# Mutating a minibinder against TsaE

Our target was the tRNA threonylcarbamoyladenosine biosynthesis protein TsaE from Acidithrix.

Target sequence: MTSSALKGTCKRSVCGTLNEILRVKSSSALETKAIGQRLGSLLHGGDVVLLIGDLGMGKTAITSGIAVGMGISQRVASPTFVMVREYFGSFRLVHCDLYRIDTTRGVDFDDLELFDEDSVTVVEWADLCLWQFDDFDPLVILFANGADEDSRSITFTENNSRWNERFLKF

Starting minibinder: GVRYLTKRAKTLYRAHGNEDAHALLQDFRAKKAVLYNKYAKLVKEGSGKSDEELSEEYRAKYHAIYMDFKEKALAIMANQ

Every structure and binding effect here was computed, not measured.

## Round 1: Y4F, D51H and H63L

In this variant, predicted recognition of TsaE was poorer than in the starting design, which remained the current lead. Binder His63 had hydrogen-bonded to target Glu113, and binder Asp51 had rested against target Gln74, while binder Tyr4 had no lasting partner. The variant could not be placed reliably, but leucine cannot make histidine's hydrogen bond, which may have mattered.

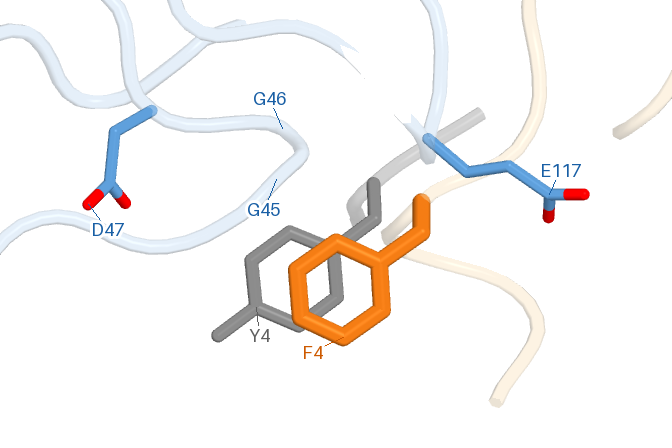
Y4F, with the old side chain gray, the new one orange, and target Gly45, Gly46, Asp47 and Glu117 blue. Dashes in these pictures mark polar contacts in a single prediction; the text follows the consensus of the predictions, so the two can differ.

## Round 2: L5V and E52I

The binder bearing L5V and E52I was predicted to perform about like the current lead, and was not kept. Binder position 5 made no steady contact either way. Binder Ile52 settled against target Arg85, which the glutamate had only grazed, but the closer fit brought no clear gain.

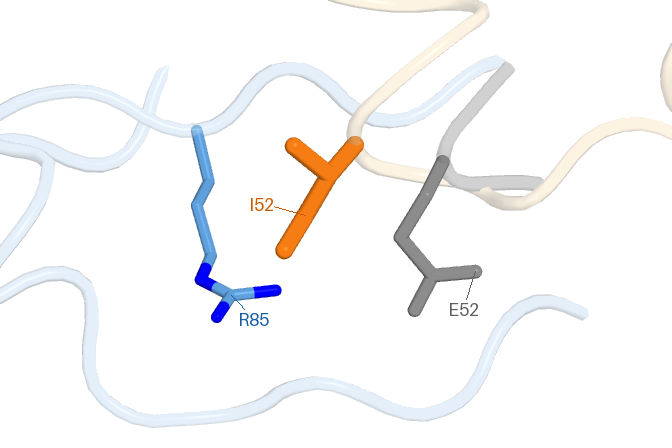
E52I beside target Arg85.

## Round 3: D51E and K70L

In the model, these mutations appeared to leave the binder worse at binding TsaE. Binder Asp51 had lain against target Gln74, whereas binder Lys70 had no regular partner. Glutamate keeps the charge and adds length, but the new binding geometry was uncertain, so the contacts offered no explanation.

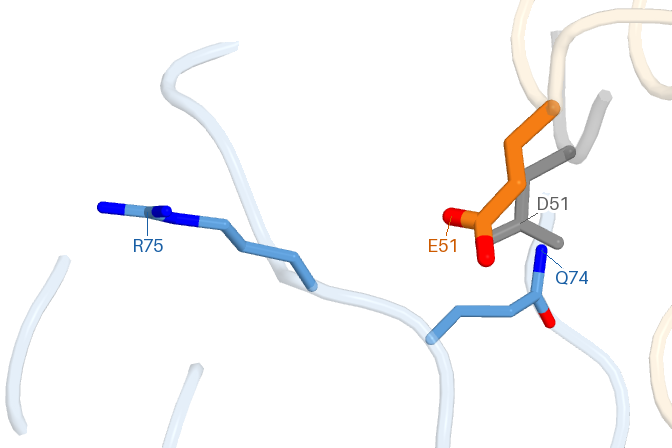
D51E with target Gln74 and Arg75.

## Round 4: R3Y, R8L and Y36D

As for this trio, the binder ended up with far worse predicted binding and no dependable placement. Binder Tyr36 had nestled against target Phe88, Phe91 and Arg92 and hydrogen-bonded to the backbone of target Gly89. A short, charged aspartate probably suited that aromatic patch badly. Yet binder Arg8, which had a backbone hydrogen bond with target Asp110, also changed, as did the unengaged binder Arg3.

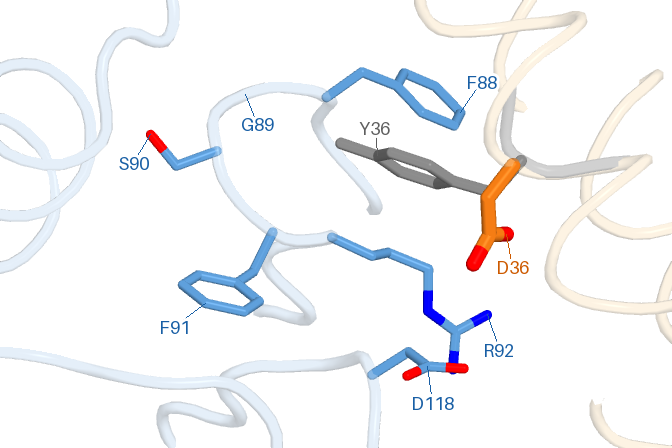
Y36D laid onto the earlier pose, with target Phe88, Gly89, Phe91 and Arg92.

## Round 5: F28I and A40L

Modeling suggested that, upon F28I and A40L, the binder roughly retained its affinity, so the current lead stayed. Binder position 28 lost a faint contact with target Asp116. Binder Leu40 reached target Phe88 more fully than alanine had, and binder Ser55 gained a hydrogen bond to the backbone of target Glu86, without evident net benefit.

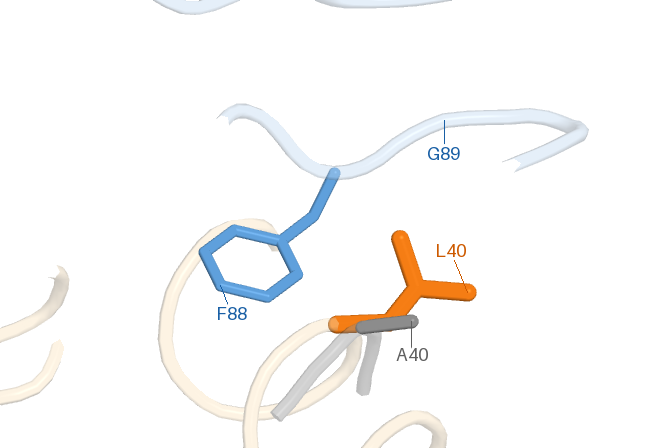
A40L with target Phe88 and Gly89.

## Round 6: K10Y and Y36S

In this variant, computed recognition was poorer than in the current lead, and the arrangement of the complex was unresolved. Binder Lys10 had only brushed target Asp135, making binder Tyr36 the likelier loss. Serine keeps a hydroxyl but has no ring to lay against target Phe88 and Phe91.

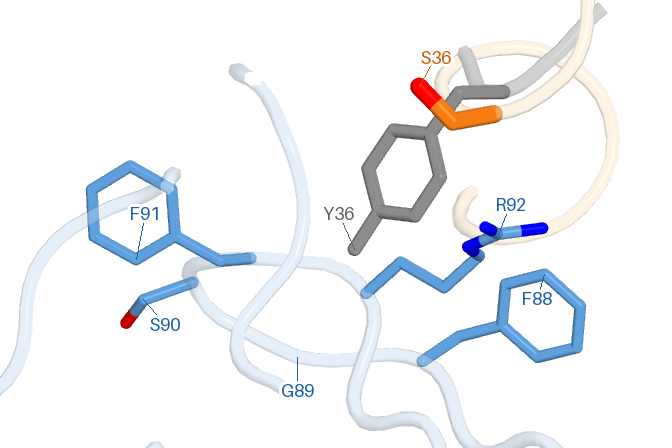
Y36S laid onto the earlier pose, with target Phe88 through Arg92.

## Round 7: R29Q and R59Y

The binder bearing this pair was predicted to underperform the current lead by a wide margin. Binder Arg29 had formed a salt bridge with target Glu117, and binder Arg59 had paired with target Glu86 while touching target Val84. No trustworthy complex emerged, but removing positive charges opposite acidic residues was a plausible cause.

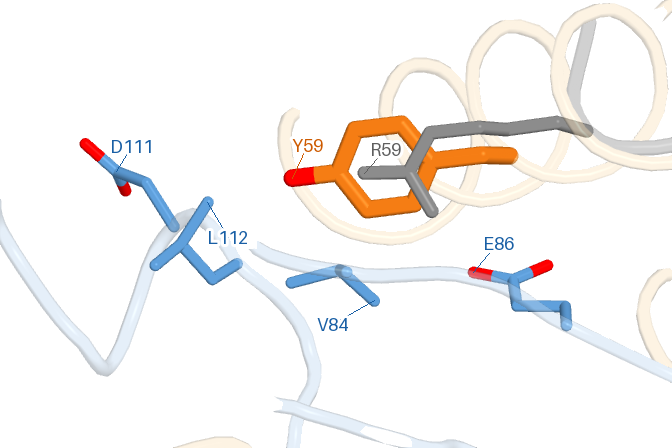
R59Y with target Val84, Glu86, Asp111 and Leu112.

## Round 8: L5Y and F28H

In the model, L5Y and F28H appeared to weaken binding. Binder Leu5 had no persistent target contact, and binder Phe28 had merely skimmed target Asp116. With the variant's position uncertain, those sparse contacts did not explain the loss.

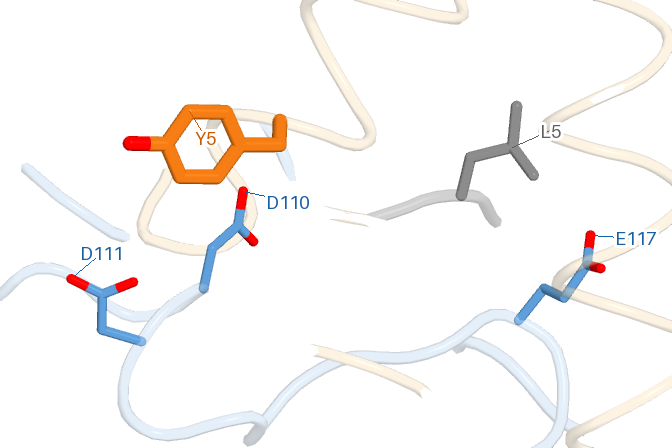
L5Y laid onto the earlier pose, with target Asp110, Asp111 and Glu117.

## Round 9: K10F, S55N and K70Y

With these mutations, the binder ended up binding worse in the prediction. Binder Lys10 and Ser55 had lightly touched target Asp135 and Glu86, respectively, and binder Lys70 had no steady partner. The variant found no convincing placement, and the cause stayed unclear. The starting design was still our current lead.

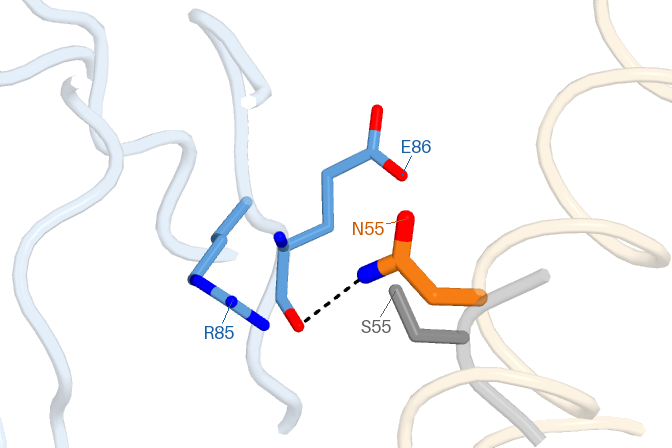
S55N with target Arg85 and Glu86.

## Round 10: T6S, Y36H and V43Y

Modeling suggested that, upon these mutations, the binder gained affinity, and it became the current lead. Binder His36 preserved tyrosine's contacts with target Phe88, Phe91 and Arg92, along with the hydrogen bond to the backbone of target Gly89. Set beside aspartate and serine, this suggested that the site favored a ring able to hydrogen-bond.

Binder Tyr43 offered a larger surface than valine to target Gln74 and Phe88, while binder Ser6 gave up threonine's glancing contacts with target Asp110 and Phe115. Elsewhere, binder Tyr58 gained a hydrogen bond to target Arg92, and binder Asp51 left target Gln74. We could not credit any single mutation.

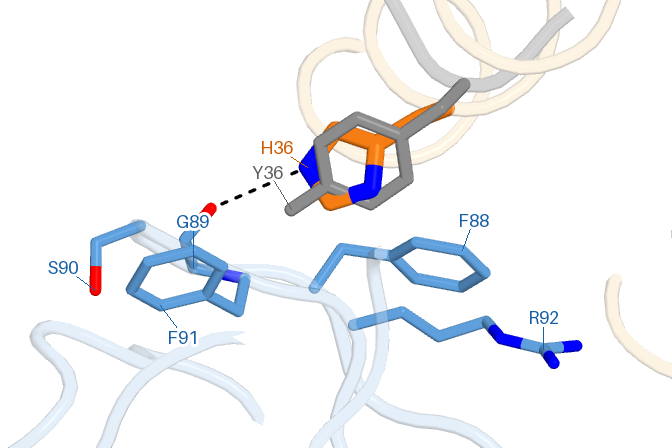
Y36H with target Phe88 through Arg92.

## Round 11: K10A and Y62R

In this variant, predicted recognition was greatly improved over the current lead, and both mutations were carried forward. Binder Tyr62 had leaned on target Arg92 and Glu113. Arginine there formed salt bridges with target Asp116 and Asp118, which plausibly outweighed the cost of lying against the positive target Arg92.

The binder also shifted: its Tyr66 gained a hydrogen bond to target Asp116, while its Lys32 lost a salt bridge to target Asp118, its Ser55 a hydrogen bond to target Glu86, and its Tyr58 its packing against target Arg92. Binder position 10 had no stable contact before or after, so Y62R was the likelier contributor, though it was not tested alone.

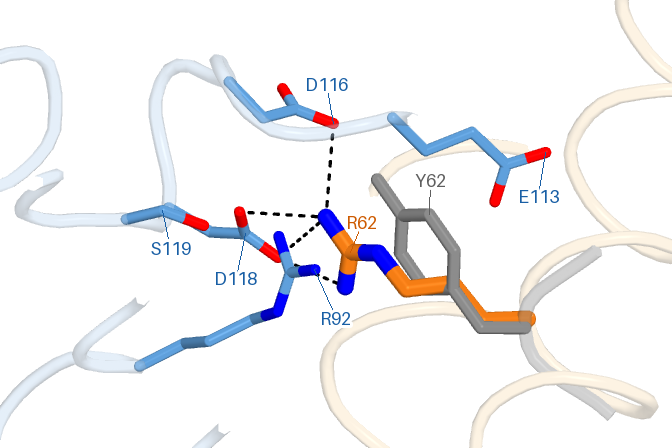
Y62R with target Arg92, Glu113, Asp116 and Asp118.

## Round 12: R3N and R62M

The binder bearing R3N and R62M fell far short of the current lead in predicted binding. Neutral binder Met62 only grazed target Glu113 and Asp116, and arginine's salt bridges vanished. Binder Asn3 kept little of the contact with target Phe136, and binder Arg29 stopped pressing against target Glu117. The contacts lost by binder Lys32, Ser55 and Tyr58 returned without compensating. This supported, without isolating, a need for positive charge at binder position 62.

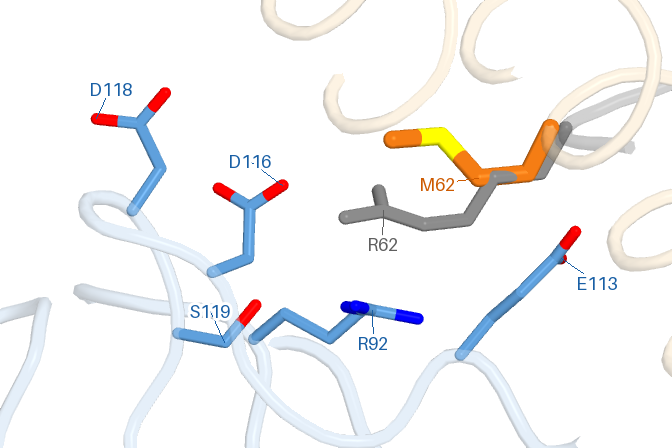
R62M with target Arg92, Glu113, Asp116 and Asp118.

## Round 13: R29K and Y43H

In the model, this pair appeared to leave the binder worse at binding TsaE. Binder Lys29 kept the salt bridge to target Glu117 but lost arginine's packing. Binder His43 still met target Gln74 and Phe88, even adding a hydrogen bond to the glutamine, while binder Gly1 lost its backbone hydrogen bond with target Asp110. The larger side chains may have supplied useful surface.

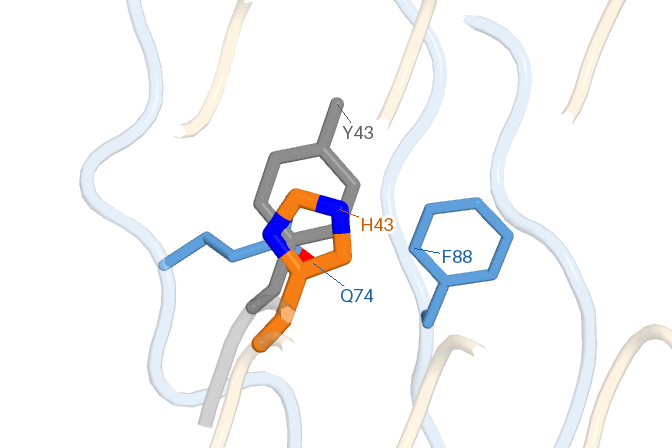
Y43H with target Gln74 and Phe88.

## Round 14: Y58A, R62I and Y66L

As for these mutations, predicted binding ended up far worse, with no reliable complex. Binder Tyr58 had lain against target Glu86 and Phe88 and hydrogen-bonded to target Arg92. Binder Arg62 had paired with target Asp116 and Asp118, and binder Tyr66 had hydrogen-bonded to target Asp116. Hydrocarbon side chains can make none of those polar bonds, which probably contributed.

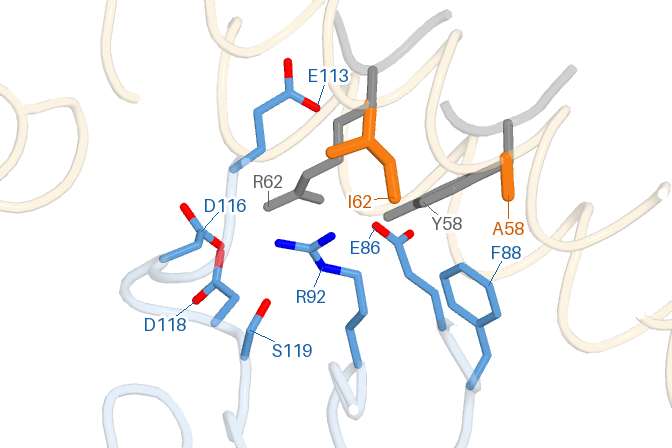
R62I and Y58A with target Glu86, Phe88, Arg92, Asp116 and Asp118.

## Round 15: K32V and Y58F

Modeling suggested that, upon K32V and Y58F, the binder lost a great deal of affinity, and its placement became uncertain. Valine removed the charge that paired binder Lys32 with target Asp116. Phenylalanine kept the ring of binder Tyr58 but lacked the hydroxyl for bonding to target Arg92. Either loss, or both, could have been responsible.

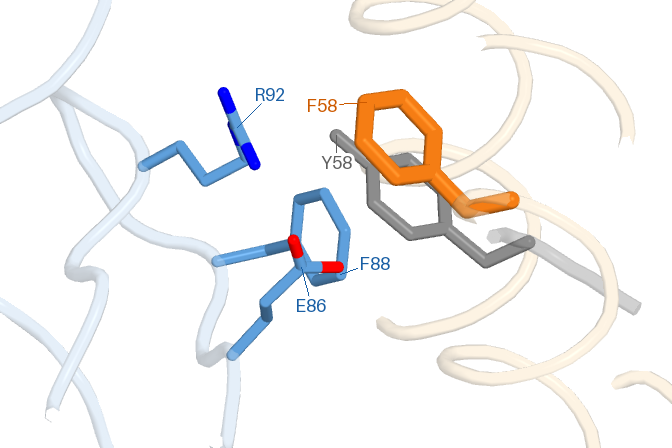
Y58F with target Glu86, Phe88 and Arg92.

## Round 16: A40S and Y58E

In this variant, computed recognition was far poorer than in the current lead. Binder Ala40 and Tyr58 had both sat against target Phe88. The new geometry was unresolved, but more polar replacements presumably covered that ring poorly, and the added glutamate may have repelled target Glu86.

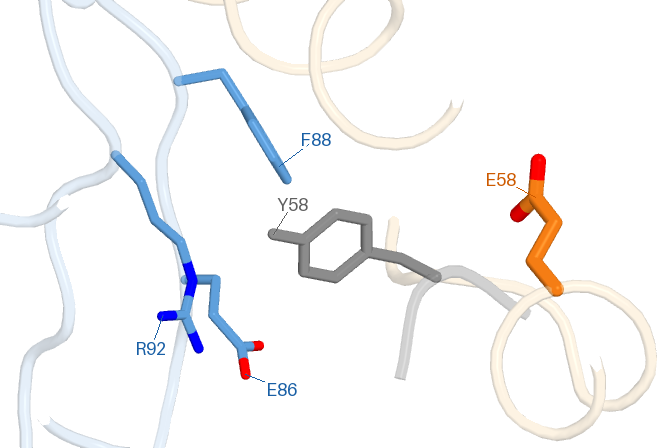
Y58E laid onto the earlier pose, with target Glu86, Phe88 and Arg92.

## Round 17: V2E and R3L

The binder bearing V2E and R3L was predicted to underperform the current lead. Binder Arg3 had rested on target Phe136, whereas leucine only brushed target Phe115. The binder shifted, and its positions 1 and 2 lost their backbone hydrogen bonds with target Asp110, perhaps because the new glutamate repelled that acid. Binder Tyr58 regained packing against target Arg92, but the variant was not kept.

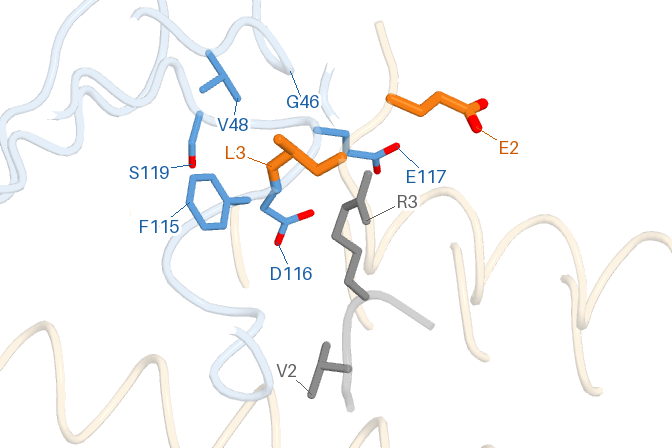
R3L and V2E, with the old binder laid onto the new pose, beside target Phe115, Asp116 and Glu117.

## Round 18: S6T and K61E

In the model, S6T and K61E appeared to leave the binder better at binding TsaE, and both were kept. The restored binder Thr6 just reached target Glu117, while binder position 61 had no steady partner as lysine or glutamate. Binder Arg3 gained a hydrogen bond to the backbone of target Asp135. The mutated residues' own contacts explained little, so the benefit may have been indirect.

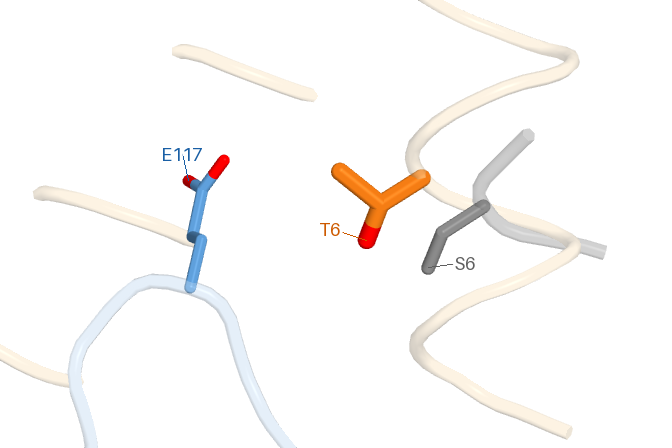
S6T beside target Glu117.

## The design with K10A, Y36H, V43Y, K61E and Y62R

Round 18 gave the best design overall, with a confidently modeled interface and far better predicted binding than the start.

Final sequence: GVRYLTKRAATLYRAHGNEDAHALLQDFRAKKAVLHNKYAKLYKEGSGKSDEELSEEYRAERHAIYMDFKEKALAIMANQ

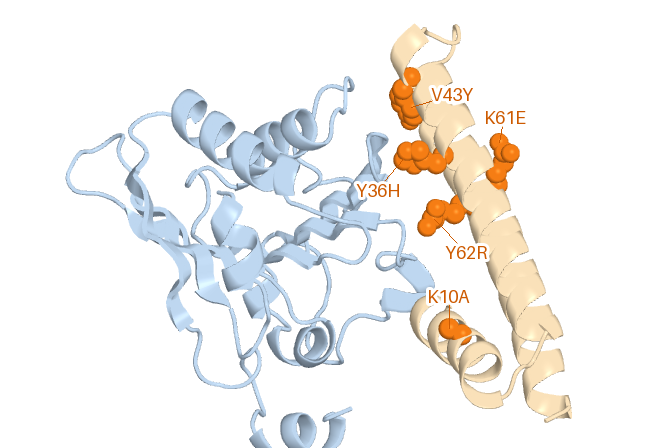
The whole final complex, with the target pale blue, the binder pale orange and side chains that differ from the start as orange spheres.

So what did this target want? The predictions favored positive side chains facing its acids: binder Arg29 at target Glu117, binder Lys32 at target Asp116, binder Arg59 at target Glu86 and, most suggestively, binder Arg62 at target Asp116 and Asp118. Binder His63 and Tyr66 added hydrogen bonds to target Glu113 and Asp116, respectively.

Around target Phe88, they favored aromatic rings, supplied by binder His36, Tyr39, Tyr43 and Tyr58, with hydrogen-bonding ability at positions 36 and 58. At the binder's tip, its Gly1 backbone met target Asp110, and its Arg3 met target Asp135 and Phe136.

Because mutations always came in groups, these preferences remained inferences. With that caution, the predictions argued against neutralizing the binder's salt-bridging residues, putting small polar side chains at its position 36, or stripping its Tyr58 of ring or hydroxyl. Extra hydrophobic contact at binder positions 40 and 52 brought no clear predicted gain.